# Changes to a nanobody against a periplasmic heavy metal sensor

The target was a periplasmic heavy metal sensor from Chitinophagaceae.

Target sequence: MKKIFYILLFTFSLSSVSFAQEDDDPGGKLRDKMIEFIQDRLGLSKAEAQKFQPVFLDYLKDMRNTKQQFKGDKLILQQKIVDLRIRYRDQFKPIIGEKRSNAVFQHERDFVEKAIQERNDRLQNRQQEGRANKKTGLLQ

Starting nanobody, numbered sequentially like the target: QLQLVESGGGLVQAGGSMRLSCAASSNTISMVVGWHRQAPGKQRELVAKIYDTTPNYADSVKGRFTISRDNTKNTVYLQMNSLKVEDTAVYYCAAERFLSDDPYWGQGTQVTVSS

The predicted pose of the binder on its target:
Amino acid sequence: MKKIFYILLFTFSLSSVSFAQEDDDPGGKLRDKMIEFIQDRLGLSKAEAQKFQPVFLDYLKDMRNTKQQFKGDKLILQQKIVDLRIRYRDQFKPIIGEKRSNAVFQHERDFVEKAIQERNDRLQNRQQEGRANKKTGLLQ
Amino acid sequence: QLQLVESGGGLVQAGGSMRLSCAASSNTISMVVGWHRQAPGKQRELVAKIYDTTPNYADSVKGRFTISRDNTKNTVYLQMNSLKVEDTAVYYCAAERFLSDDPYWGQGTQVTVSS
């Protein structure tokens, strides 16, 4: 039961990184918002943020490449993603310390959840506005 | 259409305190809400922002200013302590959706710190 629970948490993490790196992010706007969000949640100083950002960008590049390379085998992809995150956690430690390094990927997941919620809220608002316009006869 | 109304500005002596309020016409729970200021002859600058429960501050105001949110009143506050003459500016409330770069702005409130 506990083993199955941890597996579900890892699969959710896979989806979170996909969202940030895919065709939905022209110009890197979503990526930049994610980095800002994580830095804010970790309480990074200006100096820490300057050193953290390029390492996190490398992580995102490696994640994109890993997903492309192993897209045909979900179990191997999950293994490679876990290995990748462990390696980058070790690279974060000298910059931000161990405690905050352990929290990076939770904040990444939190960002993706909030970004999905924002997108869903925008879709619902557009649907409601369309229905209201039809109801009031604005389509004269 | 989101409307923001600032209040609480005025004249205060250096070293004093003041609290600004930003009342929103609708719920801003999913938004980034913040305060910007513009002194005469200067560019508008971020002072403080809050998203969910996470505040962030400009270096010039850390330790002196506190941003807080009361979602039951759709209101965001800026508590300003240990005010300096350099804090004199028009203070604007802004709100933007989490992934948007298109904020709603209030009309601003004047804060004047006299020596």

Every structure and binding outcome here came from a computed prediction of the interface, not from a measurement.

## Tyr51Asn

Following Tyr51Asn, the nanobody was predicted to bind less tightly than the starting design, which remained the baseline. Tyr51, in the binder's CDR2 loop, had rested against the target's Phe37 and Lys114. The variant could not be placed reliably, but a small, polar asparagine probably could not cover that surface as a ring did.

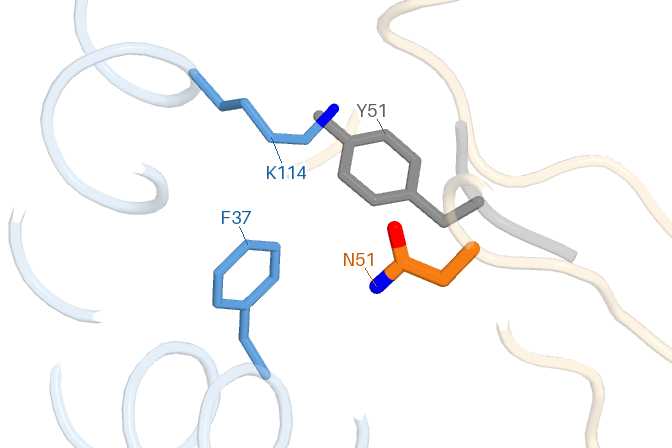
Tyr51Asn near the target's Phe37 and Lys114, with the old side chain in gray, the new one in orange and target residues in blue. Each close-up shows one of several predicted models, with close polar atoms joined by dashes; the text goes by what most predictions agree on, which may be fewer bonds.

## Thr54Asp/Arg97Lys

In predicted binding, the Thr54Asp/Arg97Lys variant was impaired. Thr54 in CDR2 had touched and hydrogen-bonded to the target's Arg41, while Arg97 in CDR3 had formed a salt bridge with the target's Glu118. Lysine preserved the positive charge, but without a trustworthy pose or separate tests, either change could have been responsible.

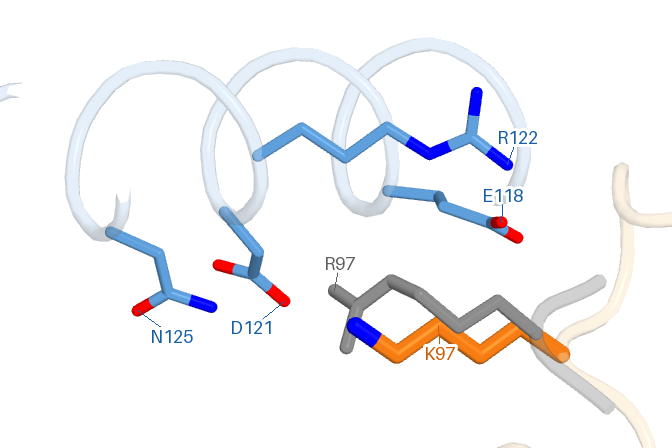
Arg97Lys with the target's Glu118, Asp121, Arg122 and Asn125.

## Asp101Ser

For the binder carrying Asp101Ser, modelled association was about on par with the baseline, and the change was not kept. Asp101 in CDR3 had formed salt bridges with the target's Lys29 and Lys33, whereas serine only grazed Lys33. The binder's Glu96 picked up a salt bridge to Lys33, which may have offset the loss.

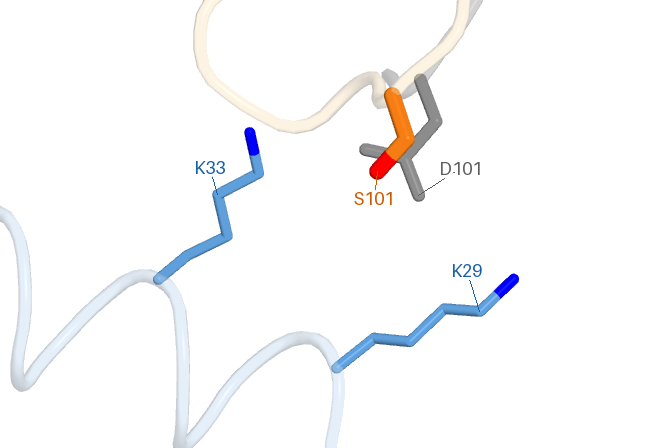
Asp101Ser beside the target's Lys29 and Lys33.

## Arg97Ser/Asp101Ser

Predicted affinity for Arg97Ser/Asp101Ser declined from the baseline. These changes removed the charges that had paired with the target's Glu118, Lys29 and Lys33, and no dependable pose emerged. Because Asp101Ser alone had been tolerated, losing Arg97 was the likelier cause, though the changes may have compounded each other.

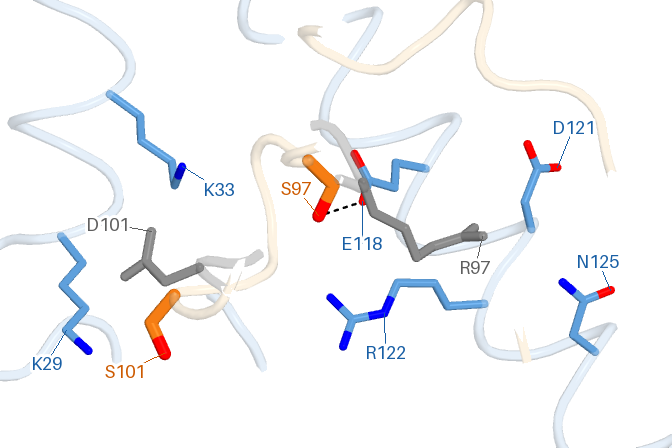
Arg97Ser/Asp101Ser with target residues including Lys29, Lys33 and Glu118.

## Arg97Asn/Leu99Phe

When modelled, Arg97Asn/Leu99Phe appeared to impair binding. Leu99 in CDR3 had nestled among the target's Leu30, Lys33, Phe111, Ala115 and Glu118. Phenylalanine may have been too bulky there, and asparagine could not replace Arg97's salt bridge. The variant's placement was too uncertain to distinguish these explanations.

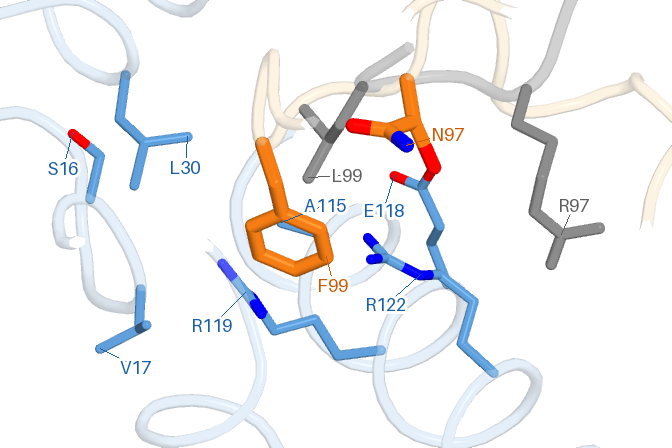
Arg97Asn/Leu99Phe with target residues including Leu30, Ala115, Glu118 and Arg122.

## Lys49Val/Asp52Thr

With Lys49Val/Asp52Thr, the binder was expected to hold the target less tightly. In CDR2, Lys49 had paired with the target's Glu36 and Asp40, and Asp52 with its Arg41 and Lys114. The variant had no well-defined pose, plausibly because neutral side chains erased this pattern of complementary charges.

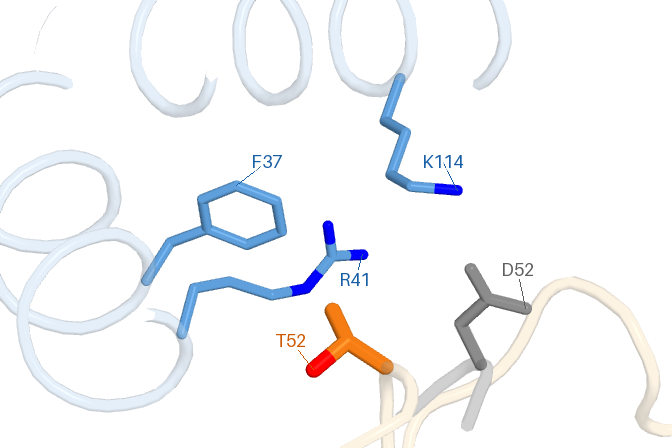
Asp52Thr, laid onto the baseline's pose, with the target's Phe37, Arg41 and Lys114.

## Ser30Phe/Asn56Gln

Computed binding was poorer for the Ser30Phe/Asn56Gln variant. Ser30 in CDR1 had only brushed the target's Glu118, while Asn56 in CDR2 had leaned on the target's Asp40 and hydrogen-bonded to it. The new contacts were unresolved. A greasy ring may have suited the charged surface badly, or the longer glutamine may have misplaced its amide.

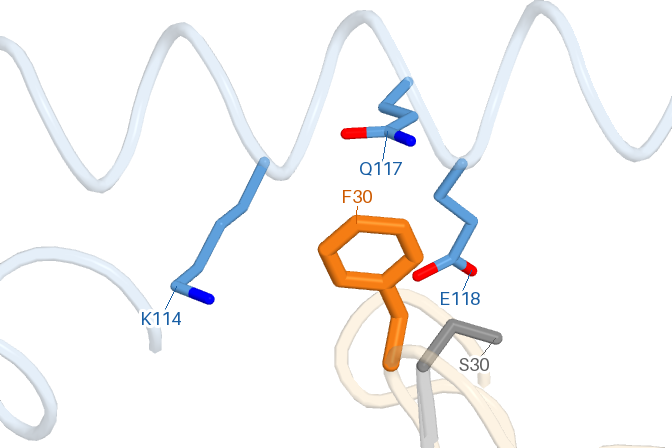
Ser30Phe near the target's Lys114, Gln117 and Glu118.

## Asp101Glu

For the binder carrying Asp101Glu, predicted association was disfavored relative to the baseline. Glutamate retained the charge that had engaged the target's Lys29 and Lys33 but added a methylene group. With no reliable pose, the contacts did not explain why this hurt when serine had not.

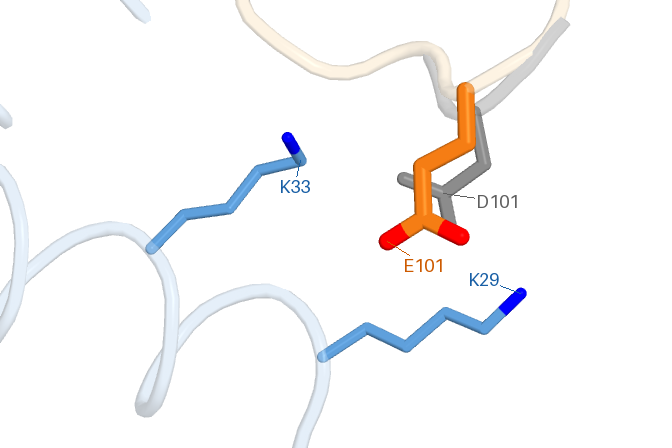
Asp101Glu beside the target's Lys29 and Lys33.

## Asp52Asn

The affinity prediction for Asp52Asn was a decline from the baseline. Asparagine is close to aspartate in shape but cannot form salt bridges with the target's Arg41 and Lys114. Although the variant's own contacts were uncertain, this single change suggested that the negative charge itself mattered.

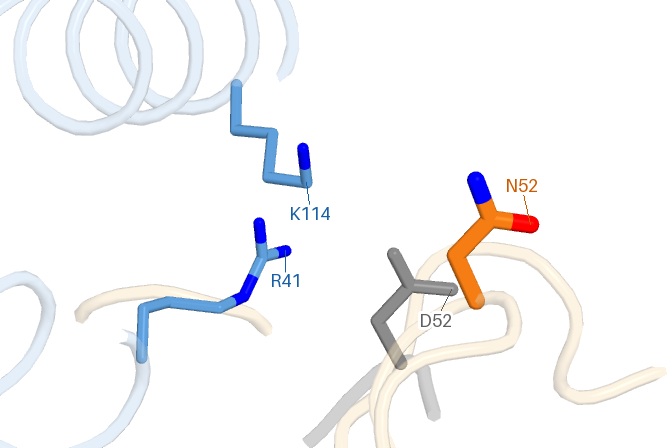
Asp52Asn with the target's Arg41 and Lys114.

## Glu96Arg

In the model, Glu96Arg appeared to enhance binding greatly, and it became the baseline. Glu96 in CDR3 had made only glancing contact with the target's Lys33. Arginine formed a salt bridge with the target's Glu36, a gain that apparently outweighed sitting near the positive Lys33. Elsewhere, the binder's Asn56 gained a hydrogen bond to the target's Asp40 backbone, and Asp101 lost its bridge to the target's Lys29.

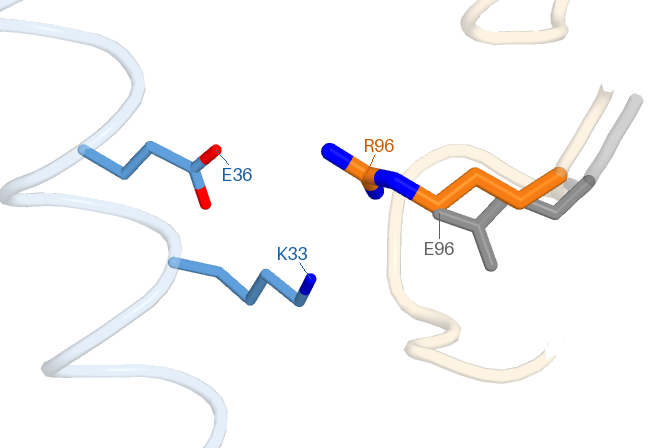
Glu96Arg with the target's Lys33 and Glu36.

## Arg96His/Phe98His

Following Arg96His/Phe98His, the nanobody was predicted to bind far less tightly than the new baseline. Arg96 had paired with the target's Glu36, and Phe98 in CDR3 had pressed against its Phe37, Phe111, Lys114 and Ala115. No convincing complex emerged. Histidine, polar and mostly uncharged, was probably a poor substitute in either role.

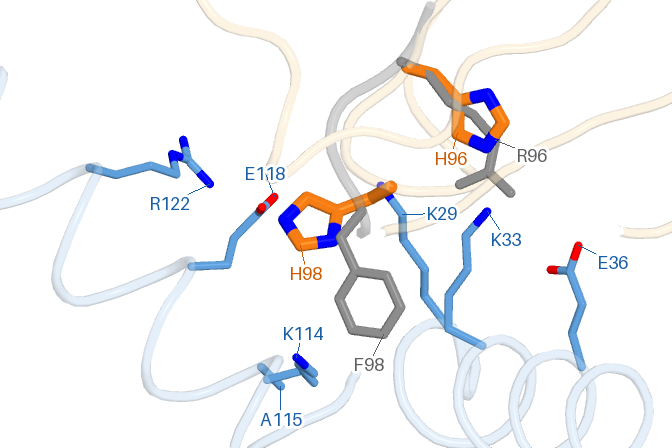
Arg96His/Phe98His, laid onto the baseline's pose, with target residues including Lys33, Glu36, Lys114 and Ala115.

## Ser30Arg/Asn56Arg

In predicted binding, the Ser30Arg/Asn56Arg variant was improved, and both changes were carried forward. Ser30 had lacked a steady partner, but Arg30 lay against the target's Gln117 and formed a salt bridge with its Asp121.

Arg56 kept asparagine's contact with the target's Asp40, exchanging a backbone hydrogen bond for a salt bridge. It also reached the target's Gly43 and hydrogen-bonded to the Leu44 backbone. Long, positive side chains seemed to suit these acidic sites, though neither change was tested alone.

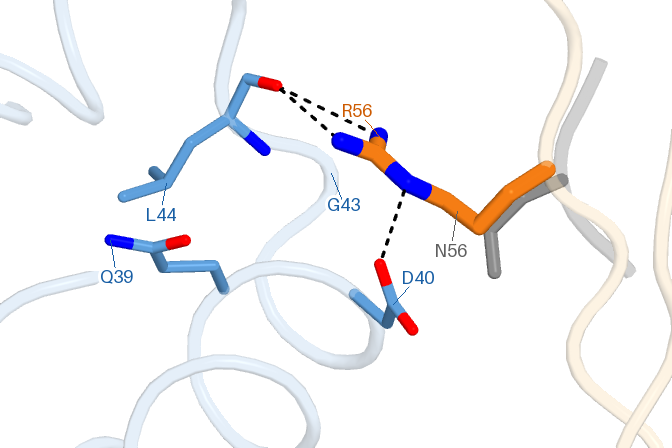
Asn56Arg with the target's Gln39, Asp40, Gly43 and Leu44.

## Arg56Asn/Asp101Gln

With Arg56Asn/Asp101Gln, computed association was less favorable than for the baseline. Asn56 still touched the target's Asp40 but lacked arginine's salt bridge and its reach to Gly43 and Leu44. Gln101 merely skimmed the target's Lys33, aspartate's former partner, and the binder's Leu99 lost contact with that lysine. The earlier tolerance of Asp101Ser hinted that losing Arg56 mattered more.

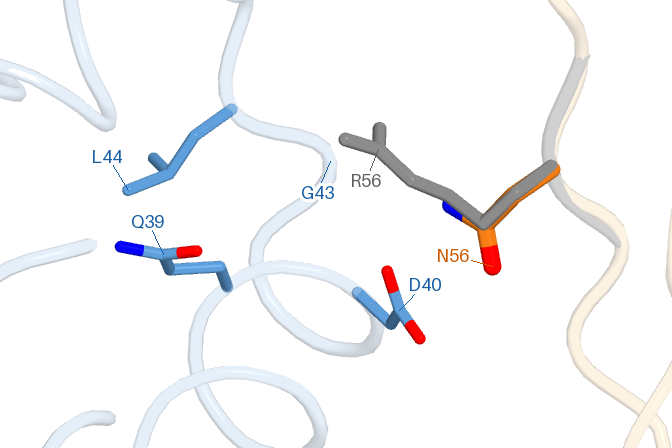
Arg56Asn with the target's Gln39, Asp40, Gly43 and Leu44.

## Thr54Asp

Predicted affinity for Thr54Asp fell far below the baseline. Aspartate kept threonine's contact with the target's Arg41 and even added a salt bridge to it. However, the binder's Asp52 lost its own bridge to Arg41, while Tyr51 and Arg56 lost contact with the target's Phe37 and Gly43, respectively. The new acid probably competed with Asp52 and unsettled CDR2, so it may also have hurt Thr54Asp/Arg97Lys.

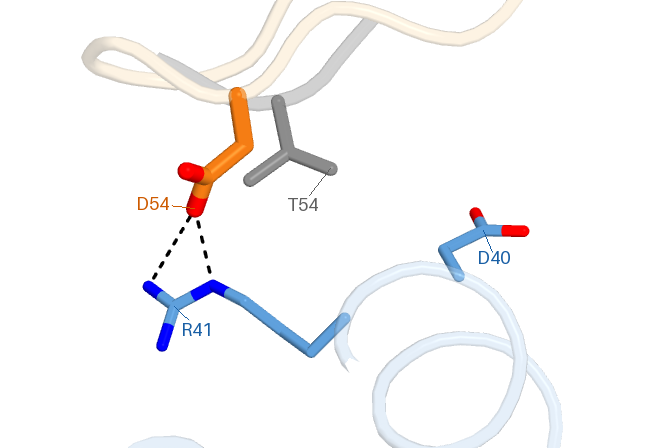
Thr54Asp beside the target's Asp40 and Arg41.

## Val32Tyr/Tyr51Phe

Modelled together, Val32Tyr/Tyr51Phe appeared to enhance binding, and the variant became the baseline. Val32 in CDR1 had made no consistent contact, whereas tyrosine lightly touched the target's Glu36, Phe37 and Asp40. Phe51 retained contact with the target's Phe37 and Lys114, suggesting that the hydroxyl was dispensable.

The binder's Arg30 also settled against the target's Lys114 and Glu118, forming a salt bridge with the latter, while Thr54 and Leu99 parted from the target's Arg41 and Lys33, respectively. The benefit may have come from this rearrangement, but could not be assigned to either change.

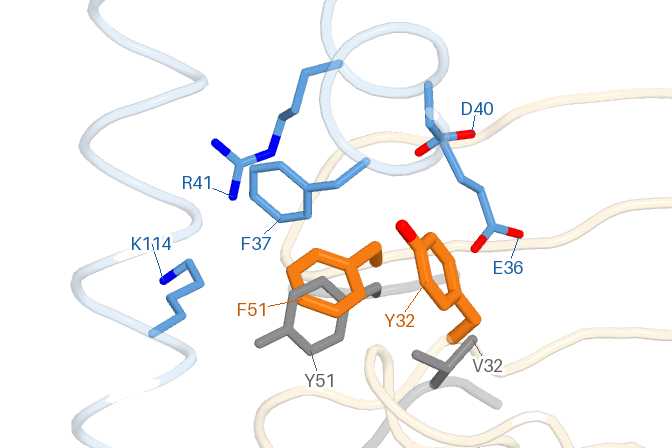
Val32Tyr/Tyr51Phe with the target's Glu36, Phe37, Asp40, Arg41 and Lys114.

## Phe98Leu/Asp101Gly

After Phe98Leu/Asp101Gly, the nanobody was expected to bind less tightly than the baseline. Leu98 still met the target's Phe111 and Lys114 but lost the ring's packing against Phe37, Ala115 and Glu118. Gly101 gave up the salt bridge to the target's Lys33, and Arg30 lost its newly gained contacts.

The backbone at binder positions 98 and 99 now hydrogen-bonded to the target's Glu118, as did Tyr32 to its Asp40, and Thr54 again touched its Arg41. These additions apparently could not repay the losses.

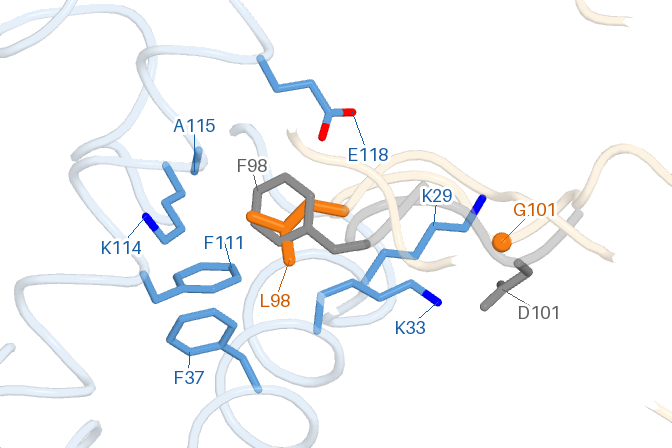
Phe98Leu/Asp101Gly with target residues including Lys33, Phe37, Phe111, Lys114 and Glu118.

## Tyr32Leu/Asp52Lys

Computed binding of the Tyr32Leu/Asp52Lys variant was severely impaired. Leucine replaced a ring that had made only light contacts, while lysine put a positive charge where Asp52 had paired with the target's Arg41 and Lys114. Repulsion was a plausible cause, consistent with Asp52Asn, although the pose was unresolved and leucine may have contributed.

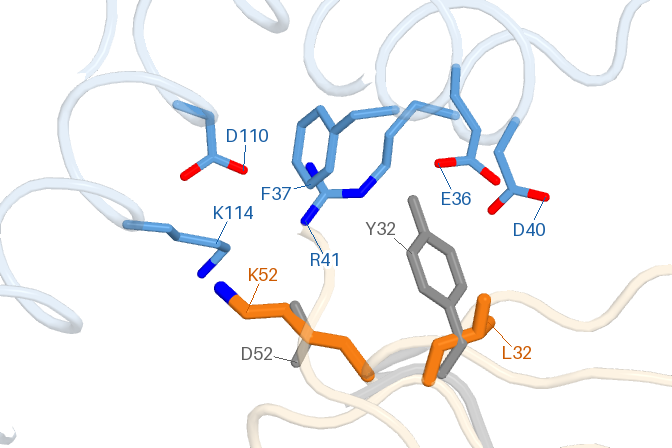
Tyr32Leu/Asp52Lys, laid onto the baseline's pose, with target residues including Phe37, Asp40, Arg41 and Lys114.

## Ser30Arg/Val32Tyr/Tyr51Phe/Asn56Arg/Glu96Arg

The best design overall combined these retained changes. It had a confidently modelled interface and far better predicted binding than the start.

Final sequence: QLQLVESGGGLVQAGGSMRLSCAASSNTIRMYVGWHRQAPGKQRELVAKIFDTTPRYADSVKGRFTISRDNTKNTVYLQMNSLKVEDTAVYYCAARRFLSDDPYWGQGTQVTVSS

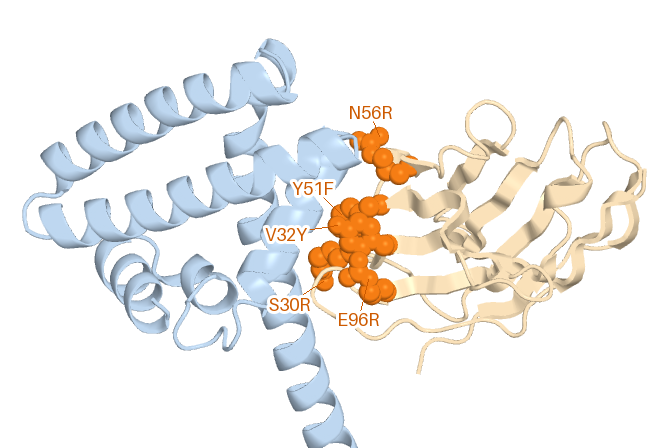
The whole final complex, with the target in pale blue, the binder in pale orange and side chains that differ from the start as orange spheres.

## What this target wants from a binder

The predictions favored a hydrophobic center on the target's helices: aromatic rings at binder positions 51 and 98 against Phe37 and Lys114, and leucine at 99 against Leu30, Phe111 and Ala115.

Around it, they favored matched charges. The binder's Arg30, Lys49, Arg56, Arg96 and Arg97 faced the target's acidic Glu36, Asp40, Glu118 and Asp121, with the clearest evidence for Arg96. Aspartate at 52 suited the target's Arg41 and Lys114. Tyrosine at 32 was favored together with Phe51, while position 101 accepted aspartate or, in the starting design, serine.

The predictions argued against neutralizing Asp52, adding a rival acid at 54, replacing the ring at 51 with asparagine or lengthening Asp101 to glutamate. Paired changes also cautioned against replacing Lys49, Arg97, Phe98 or Leu99. An added salt bridge was not enough to win favor when it came at the expense of the central packing and an established charge pair.